Engineer: The target is the molybdopterin synthase sulfur carrier subunit from Paracoccaceae: MVEINLWSGLRRLAGDQVVIPVTGSTVRAILDALVAAHPALAPVIKAGVSVSVNGEIVTDLNAPVAETDEVYLIQRIKGG
The starting antibody Fv, VH and VL: VH: EVQLVESGGGLVQPGGSLRLSCAASGFTLSSVDNSWVRQAPGKGLEWVATISEDGKSTYYLDSVKGRFTISRDSSKNTLYLQMNSLRAEDTAVYYCAPELENAIMYWGQGTLVTVSS VL: DIQMTQSPSSLSASVGDRVTITCKASQNIRRDLAWYQQKPGKAPKTLIYLASLLQTGVPSRFSGSGSGTDFTLTISSLQPEDFATYFCLQGHRDPFTFGQGTKVEIK
Structures and binding effects alike are computed from models, not measured, so every effect discussed here is a prediction.

Engineer: The first variant is E101I in VH, counting residues sequentially along each chain. E101 sits in CDR-H3, where it packs on the target's I74 and Q75 and its side chain hydrogen-bonds to the backbone of Q75. What does isoleucine do there?

Analyst: The mutation is predicted to be neutral, so the starting design remains the incumbent. I101 still packs on I74, but the hydrogen bond to Q75 is gone, as is one between VL D32 and the target's Y72. A plausible reading is that a greasy side chain beside I74 offsets the lost polar contact.

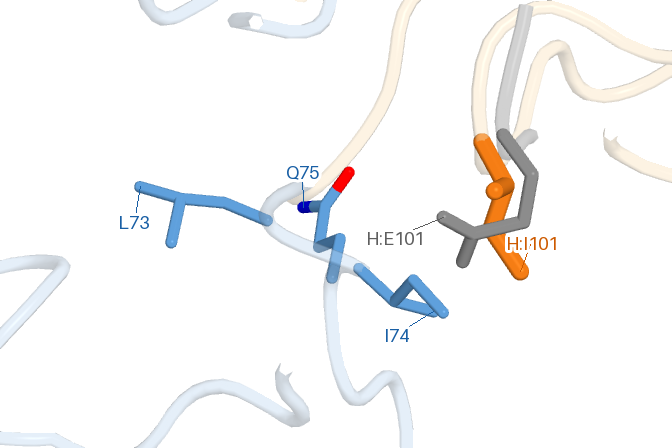
Close-up of VH E101I, with the old side chain in gray, the new one in orange and the target's L73, I74 and Q75 in blue. Each close-up shows one of several predicted models, with close polar atoms joined by dashes; the text goes by what most predictions agree on, which may be fewer bonds.

Engineer: Next is L53R in VL, on the same incumbent. L53 is in CDR-L2 and packs on I57, in a loop of the target. Can a long, charged side chain take its place?

Analyst: This one is computed to be strongly unfavorable, and the incumbent stays. The model gives no dependable placement for the variant, so there are no new contacts to read. The likely problem is polarity: arginine brings a positive charge to a spot where leucine meets a hydrophobic isoleucine.

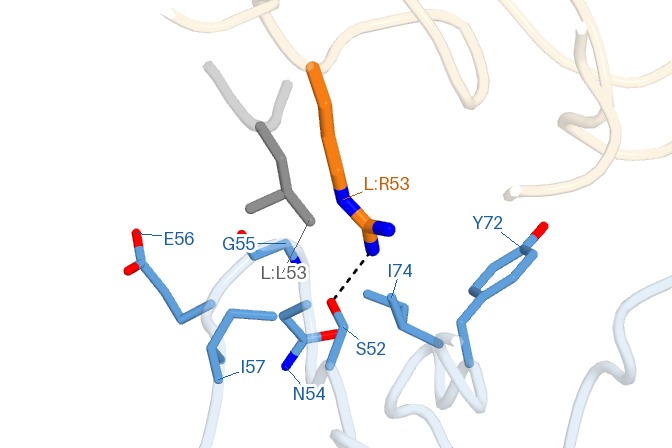
Close-up of VL L53R with the target's S52, N54, G55, E56, I57, Y72 and I74.

Engineer: The third variant is H92Y in VL. H92, in CDR-L3, makes a hydrogen bond through its own backbone to R11, on a helix of the target. Does a larger aromatic side chain change anything?

Analyst: The predicted effect is neutral, and the incumbent is unchanged. Y92 keeps the backbone hydrogen bond to R11 and adds packing on the target's V18, while the hydrogen bond from VL D32 to Y72 disappears. Since the R11 contact comes from the backbone, it can plausibly survive a change of side chain.

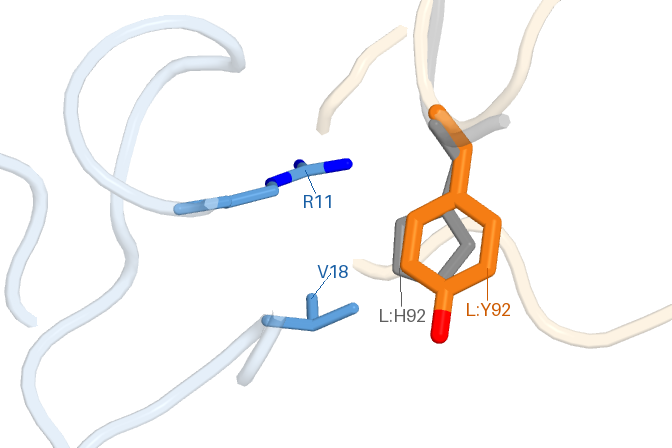
Close-up of VL H92Y with the target's R11 and V18.

Engineer: Now L50A in VL. L50 belongs to CDR-L2 and packs on Y72 and I74, neighbors on a strand of the target. Alanine is also nonpolar, but much smaller. Is that enough?

Analyst: No. The mutation is predicted to destabilize the complex strongly, so the incumbent holds. Again the modelled complex is too uncertain to yield contacts. Size is the likely reason: alanine has little surface to offer against Y72 and I74.

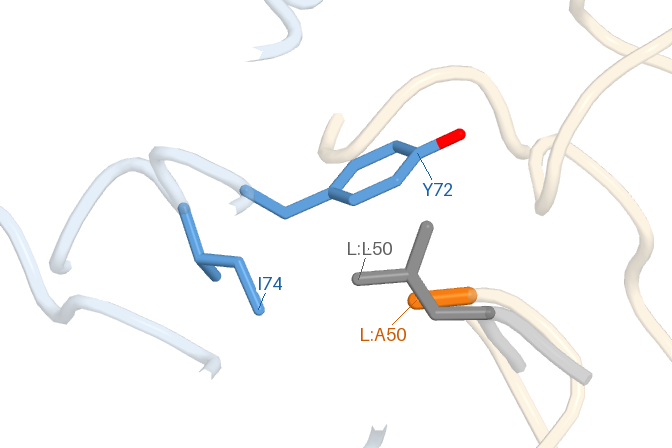
Close-up of VL L50A with the target's Y72 and I74.

Engineer: The next variant is I29W in VL. I29 is in CDR-L1 at the edge of the interface, with only marginal contact to the target's Y72. Does a big aromatic ring reach further?

Analyst: It does not appear to. The variant is computed to be neutral, leaving the incumbent in place. W29 has the same marginal contact with Y72 that I29 has. Elsewhere, VH N102 loses its hydrogen bond to the backbone of the target's S8. Extra bulk that gains no contact would be expected to add little.

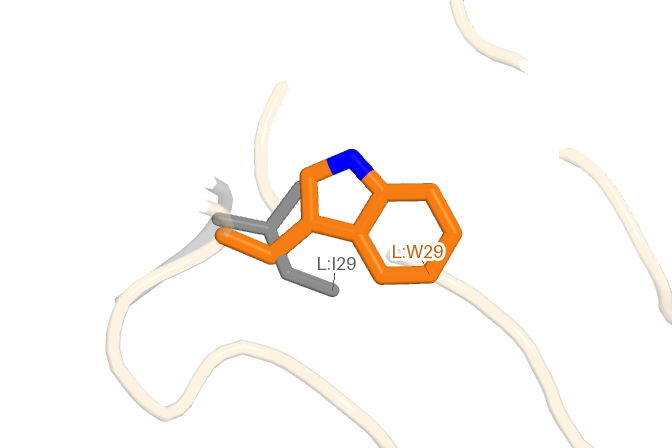
Close-up of VL I29W, where no target residue is close enough to be drawn.

Engineer: Back to VH, with F27T. F27 is in CDR-H1 and packs on I77, in a loop near the target's C-terminus. What happens with a small, partly polar threonine?

Analyst: The predicted effect is negative, by a plain margin, and the incumbent stays. T27 has no lasting contact with the target, and the hydrogen bond from the backbone of VH S31 to Q75 is lost too. Two contacts appear elsewhere: VH E53 packs on G9, and VL R30 hydrogen-bonds to N5. They do not make up the difference in the prediction, probably because threonine is too small and too polar to replace phenylalanine against I77.

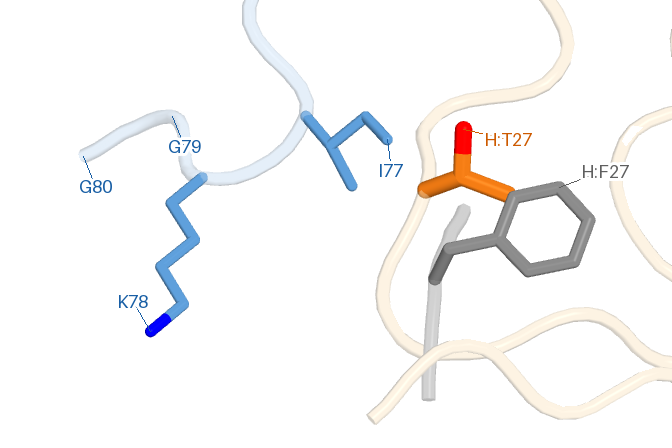
Close-up of VH F27T with the target's I77, K78, G79 and G80.

Engineer: Next comes R30E in VL. R30, in CDR-L1, forms a salt bridge with the target's E3 and packs on V19. The mutation reverses its charge. How does that fare?

Analyst: It is predicted to be strongly deleterious, so the incumbent is still the starting design. No reliable arrangement comes out of the model, and the new contacts cannot be described. Charge offers the simplest explanation: a glutamate here would face the target's own glutamate, trading attraction for repulsion.

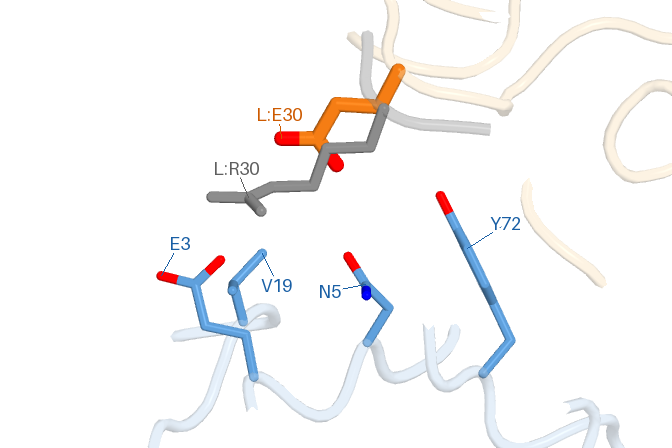
Close-up of VL R30E with the target's E3, N5, V19 and Y72.

Engineer: Two positions along CDR-L1 is D32, and the variant is D32Y in VL. D32 forms a salt bridge with the target's R11, and it both hydrogen-bonds to and packs on Y72. Tyrosine gives up the negative charge. Is that a good trade?

Analyst: The mutation is predicted to be strongly beneficial, and D32Y becomes the new incumbent. The salt bridge to R11 is gone, but Y32 packs on Y72 and its side chain hydrogen-bonds to the backbone of L6. Other contacts appear as well: VH N102 hydrogen-bonds to the side chain of S8, VL R30 hydrogen-bonds to N5, and VL H92 packs on V18. A likely reason is that an aromatic residue with a polar group suits Y72 and the nearby backbone better than a small acid does.

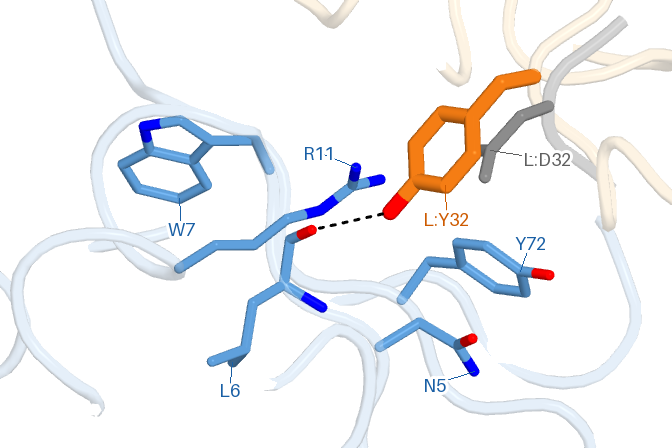
Close-up of VL D32Y with the target's N5, L6, W7, R11 and Y72.

Engineer: On that incumbent, the next variant is E101Y in VH. E101 packs on I74 here, and its side chain still hydrogen-bonds to the backbone of Q75. Could tyrosine serve CDR-H3 as well?

Analyst: The variant is computed to be strongly unfavorable, and D32Y remains the incumbent. The contacts do not explain this. Y101 keeps the hydrogen bond to Q75 and packs on I74, Q75 and I77, which is more packing than glutamate has. A bulky ring may carry a cost that a contact list does not show, but that is only a guess.

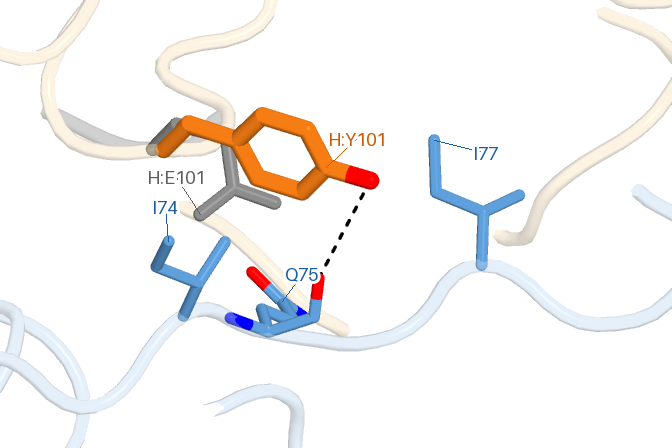
Close-up of VH E101Y with the target's I74, Q75 and I77.

Engineer: The same position again, with E101D in VH. The glutamate contacts are as before: packing on I74 and a side-chain hydrogen bond to the backbone of Q75. Aspartate keeps the charge on a shorter side chain. Does the length matter?

Analyst: It seems to. The mutation is predicted to be beneficial, a plain gain though not a large one, and the incumbent is now D32Y in VL with E101D in VH. D101 holds the hydrogen bond to Q75 and packs on both I74 and Q75. That is only slightly more contact than glutamate makes, so the contacts account for little of the gain. The shorter acid may simply fit better.

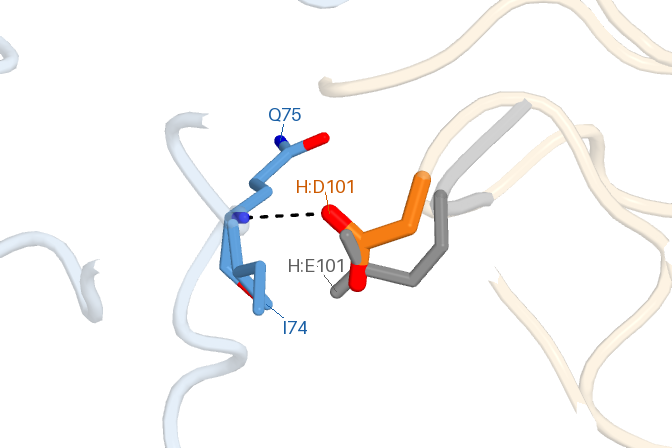
Close-up of VH E101D with the target's I74 and Q75.

Engineer: With both mutations carried forward, the next variant is S31T in VH. S31 is in CDR-H1 and hydrogen-bonds to Q75 through its backbone. What does the extra methyl group do?

Analyst: Its predicted effect is neutral, and the incumbent stays. T31 makes the same backbone hydrogen bond to Q75. The side-chain hydrogen bond between VL H92 and R11 drops out, with no visible cost in the prediction. As the contact at position 31 belongs to the backbone, a similar side chain would be expected to matter little.

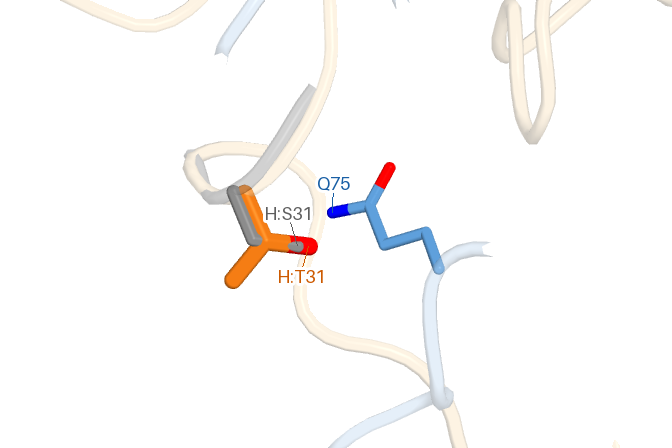
Close-up of VH S31T with the target's Q75.

Engineer: Now H92F in VL. In this incumbent H92 hydrogen-bonds to R11 through both its backbone and its side chain, and it packs on V18. Phenylalanine cannot make the side-chain hydrogen bond. Is that a loss?

Analyst: Not a noticeable one: the variant is predicted to be neutral, and the incumbent is unchanged. F92 keeps the backbone hydrogen bond to R11 and the packing on V18. The close approach of VL R93 to R11, two positive charges, is also no longer seen. The likely reason is that an aromatic side chain retains the V18 contact.

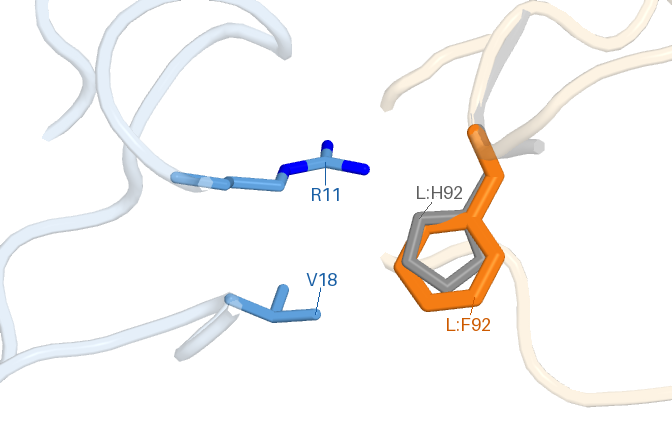
Close-up of VL H92F with the target's R11 and V18.

Engineer: The same histidine, with the same contacts to R11 and V18, is changed in H92E in VL. Here a negative charge is placed beside a target arginine. What does the model make of it?

Analyst: The mutation is predicted to destabilize the complex, by a plain margin, so the incumbent holds. E92 does form a salt bridge with R11 and keeps the backbone hydrogen bond, and the R93 to R11 approach again disappears. What it loses is the packing on V18. Probably the new charge pairing does not repay putting a charged group where an aromatic one can sit against a hydrophobic valine.

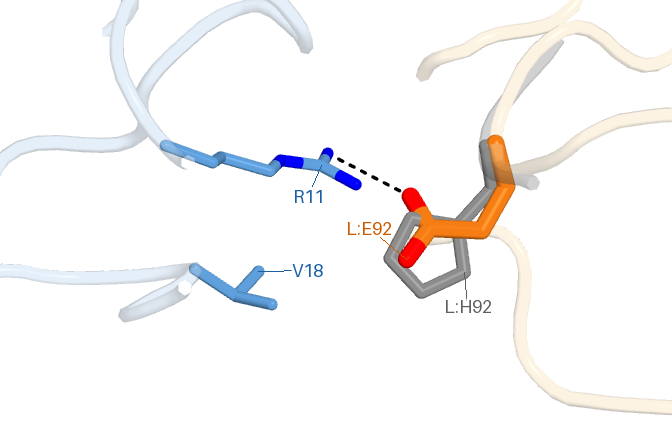
Close-up of VL H92E with the target's R11 and V18.

Engineer: Returning to CDR-H1, the variant is S31Q in VH. The contact at stake is still the backbone hydrogen bond from S31 to Q75. Does a longer polar side chain find anything new?

Analyst: Nothing new shows up, and the variant is computed to be neutral; the incumbent remains. Q31 repeats the backbone hydrogen bond to Q75, and the VL H92 side chain again loses its hydrogen bond to R11. As with threonine, the side chain itself appears to have little to do with the target.

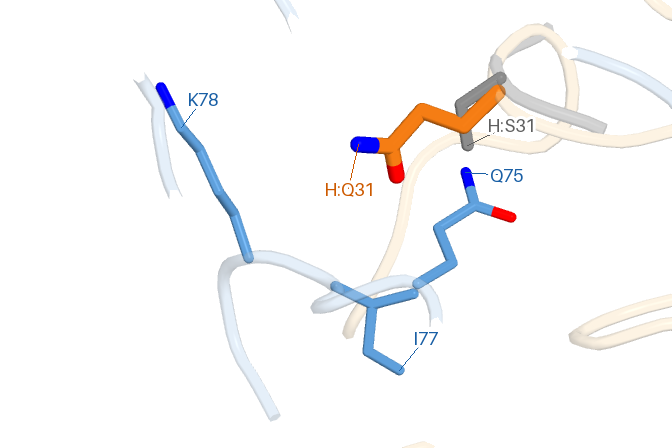
Close-up of VH S31Q with the target's Q75, I77 and K78.

Engineer: Next is E53Q in VH. E53 is in CDR-H2 and forms a salt bridge with R12, on a helix of the target. Glutamine is close in size but uncharged. How much is that charge worth?

Analyst: Little, by this prediction: the effect is neutral and the incumbent is kept. Q53 has only slight contact with G9 and R12, and the H92 side-chain hydrogen bond to R11 is lost as well. One possible reason is that VH D33 also pairs with R12, so the arginine need not be left without a partner.

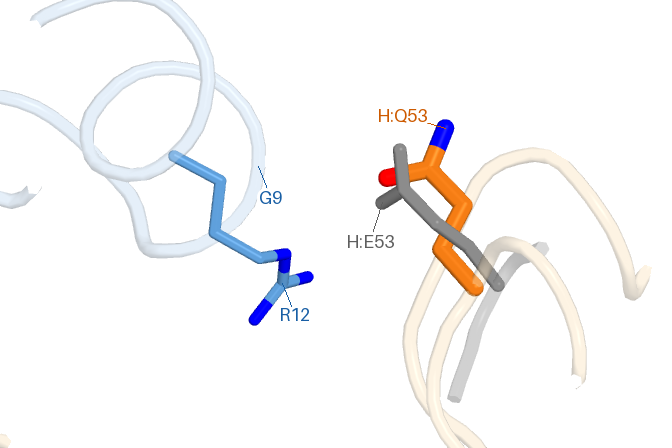
Close-up of VH E53Q with the target's G9 and R12.

Engineer: Back to VL R30, now with R30Y. In this incumbent R30 has its salt bridge with E3, a hydrogen bond to N5 and packing on V19. Can an aromatic residue stand in for all that?

Analyst: Apparently so, since the mutation is predicted to be neutral, though it brings no gain and the incumbent stays. Y30 gives up both polar contacts and packs on V18, V19 and Y72 instead. The broader packing plausibly compensates for the lost salt bridge.

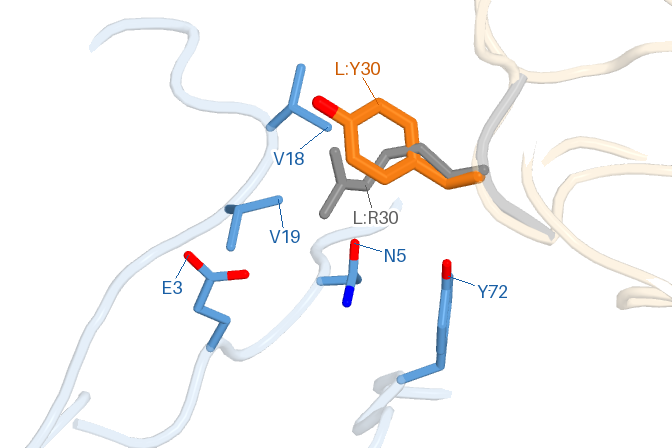
Close-up of VL R30Y with the target's E3, N5, V18, V19 and Y72.

Engineer: The charge reversal R30E in VL is also tried on this incumbent, where R30 has those same contacts with E3, N5 and V19. Does the changed background make it tolerable?

Analyst: It does not. The variant is predicted to be strongly deleterious, and the incumbent stands. This time the contacts can be read: E30 packs on Y72, while the salt bridge, the hydrogen bond to N5 and the V19 packing are all gone. Repulsion from the nearby E3 is again the likely reason, and the neutral result for tyrosine fits, because tyrosine carries no negative charge.

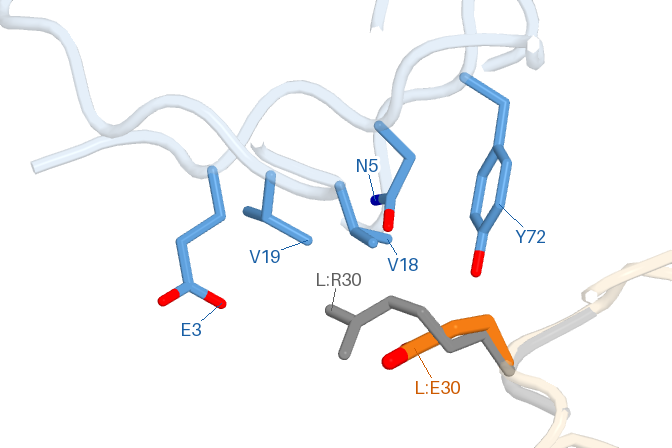
Close-up of VL R30E on the later incumbent, with the target's E3, N5, V18, V19 and Y72.

Engineer: The next variant is Y32L in VL, which changes a residue carried forward earlier. Y32 packs on Y72, and its side chain hydrogen-bonds to the backbone of L6. Is a hydrophobic side chain sufficient?

Analyst: It is computed to be strongly unfavorable, so the incumbent is retained. L32 still packs on Y72 but has no hydrogen bond to L6. Also missing are the hydrogen bonds from VH N102 to the backbone of S8 and from the VL H92 side chain to R11, along with the R93 to R11 approach. Leucine has neither the aromatic ring nor the polar group of tyrosine, which probably matters here.

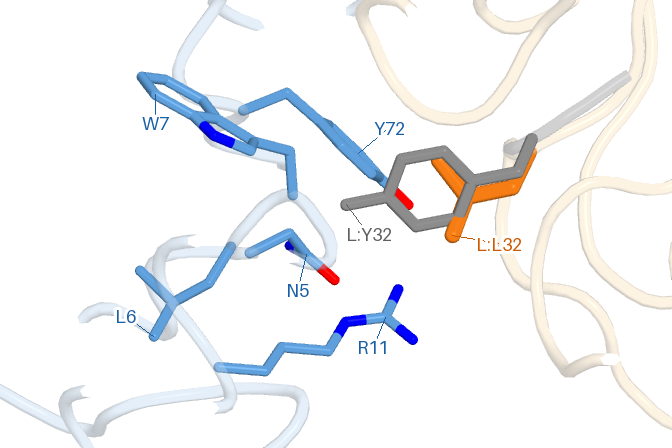
Close-up of VL Y32L with the target's N5, L6, W7, R11 and Y72.

Engineer: That is the last variant. Which design comes out best overall?

Analyst: The best is the incumbent with D32Y in VL and E101D in VH, predicted to be far better than the start: VH: EVQLVESGGGLVQPGGSLRLSCAASGFTLSSVDNSWVRQAPGKGLEWVATISEDGKSTYYLDSVKGRFTISRDSSKNTLYLQMNSLRAEDTAVYYCAPELDNAIMYWGQGTLVTVSS VL: DIQMTQSPSSLSASVGDRVTITCKASQNIRRYLAWYQQKPGKAPKTLIYLASLLQTGVPSRFSGSGSGTDFTLTISSLQPEDFATYFCLQGHRDPFTFGQGTKVEIK
D32Y accounts for the larger predicted step and E101D for a smaller one, tested only with D32Y already present.

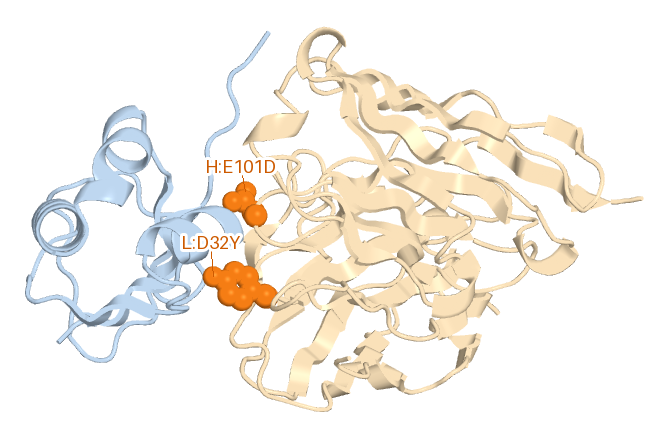
The whole final complex, with the target in pale blue, the binder in pale orange and the side chains that differ from the start as orange spheres.

Engineer: So what does this target want from a binder?

Analyst: The predictions favor a hydrophobic, aromatic-rich contact with a few well-placed polar groups. At VL 32, beside Y72 and L6, they favor tyrosine over both aspartate and leucine, so neither a polar group nor greasy bulk alone looks sufficient. VL L50 and L53 are best kept as sizeable hydrophobic residues against Y72, I74 and I57: trimming the first or charging the second is predicted to be costly. VH 27 favors phenylalanine over threonine against I77.

Charge needs care. Near E3, VL 30 can be arginine or tyrosine, but glutamate is strongly disfavored in both backgrounds. At VL 92, histidine, tyrosine and phenylalanine come out about equal, while glutamate is worse despite its salt bridge with R11. The salt bridge from VH E53 to R12 looks dispensable.

VH 101 favors a short acid that reaches the backbone of Q75. Tyrosine is to be avoided there, for reasons the contacts leave open, and isoleucine is neutral but tested only in the starting design. VH 31 tolerates serine, threonine or glutamine, since its backbone makes the contact. Other modelled contacts, such as those of VH D33, L100, N102 and Y106 and VL R31, are never varied, so their importance remains untested.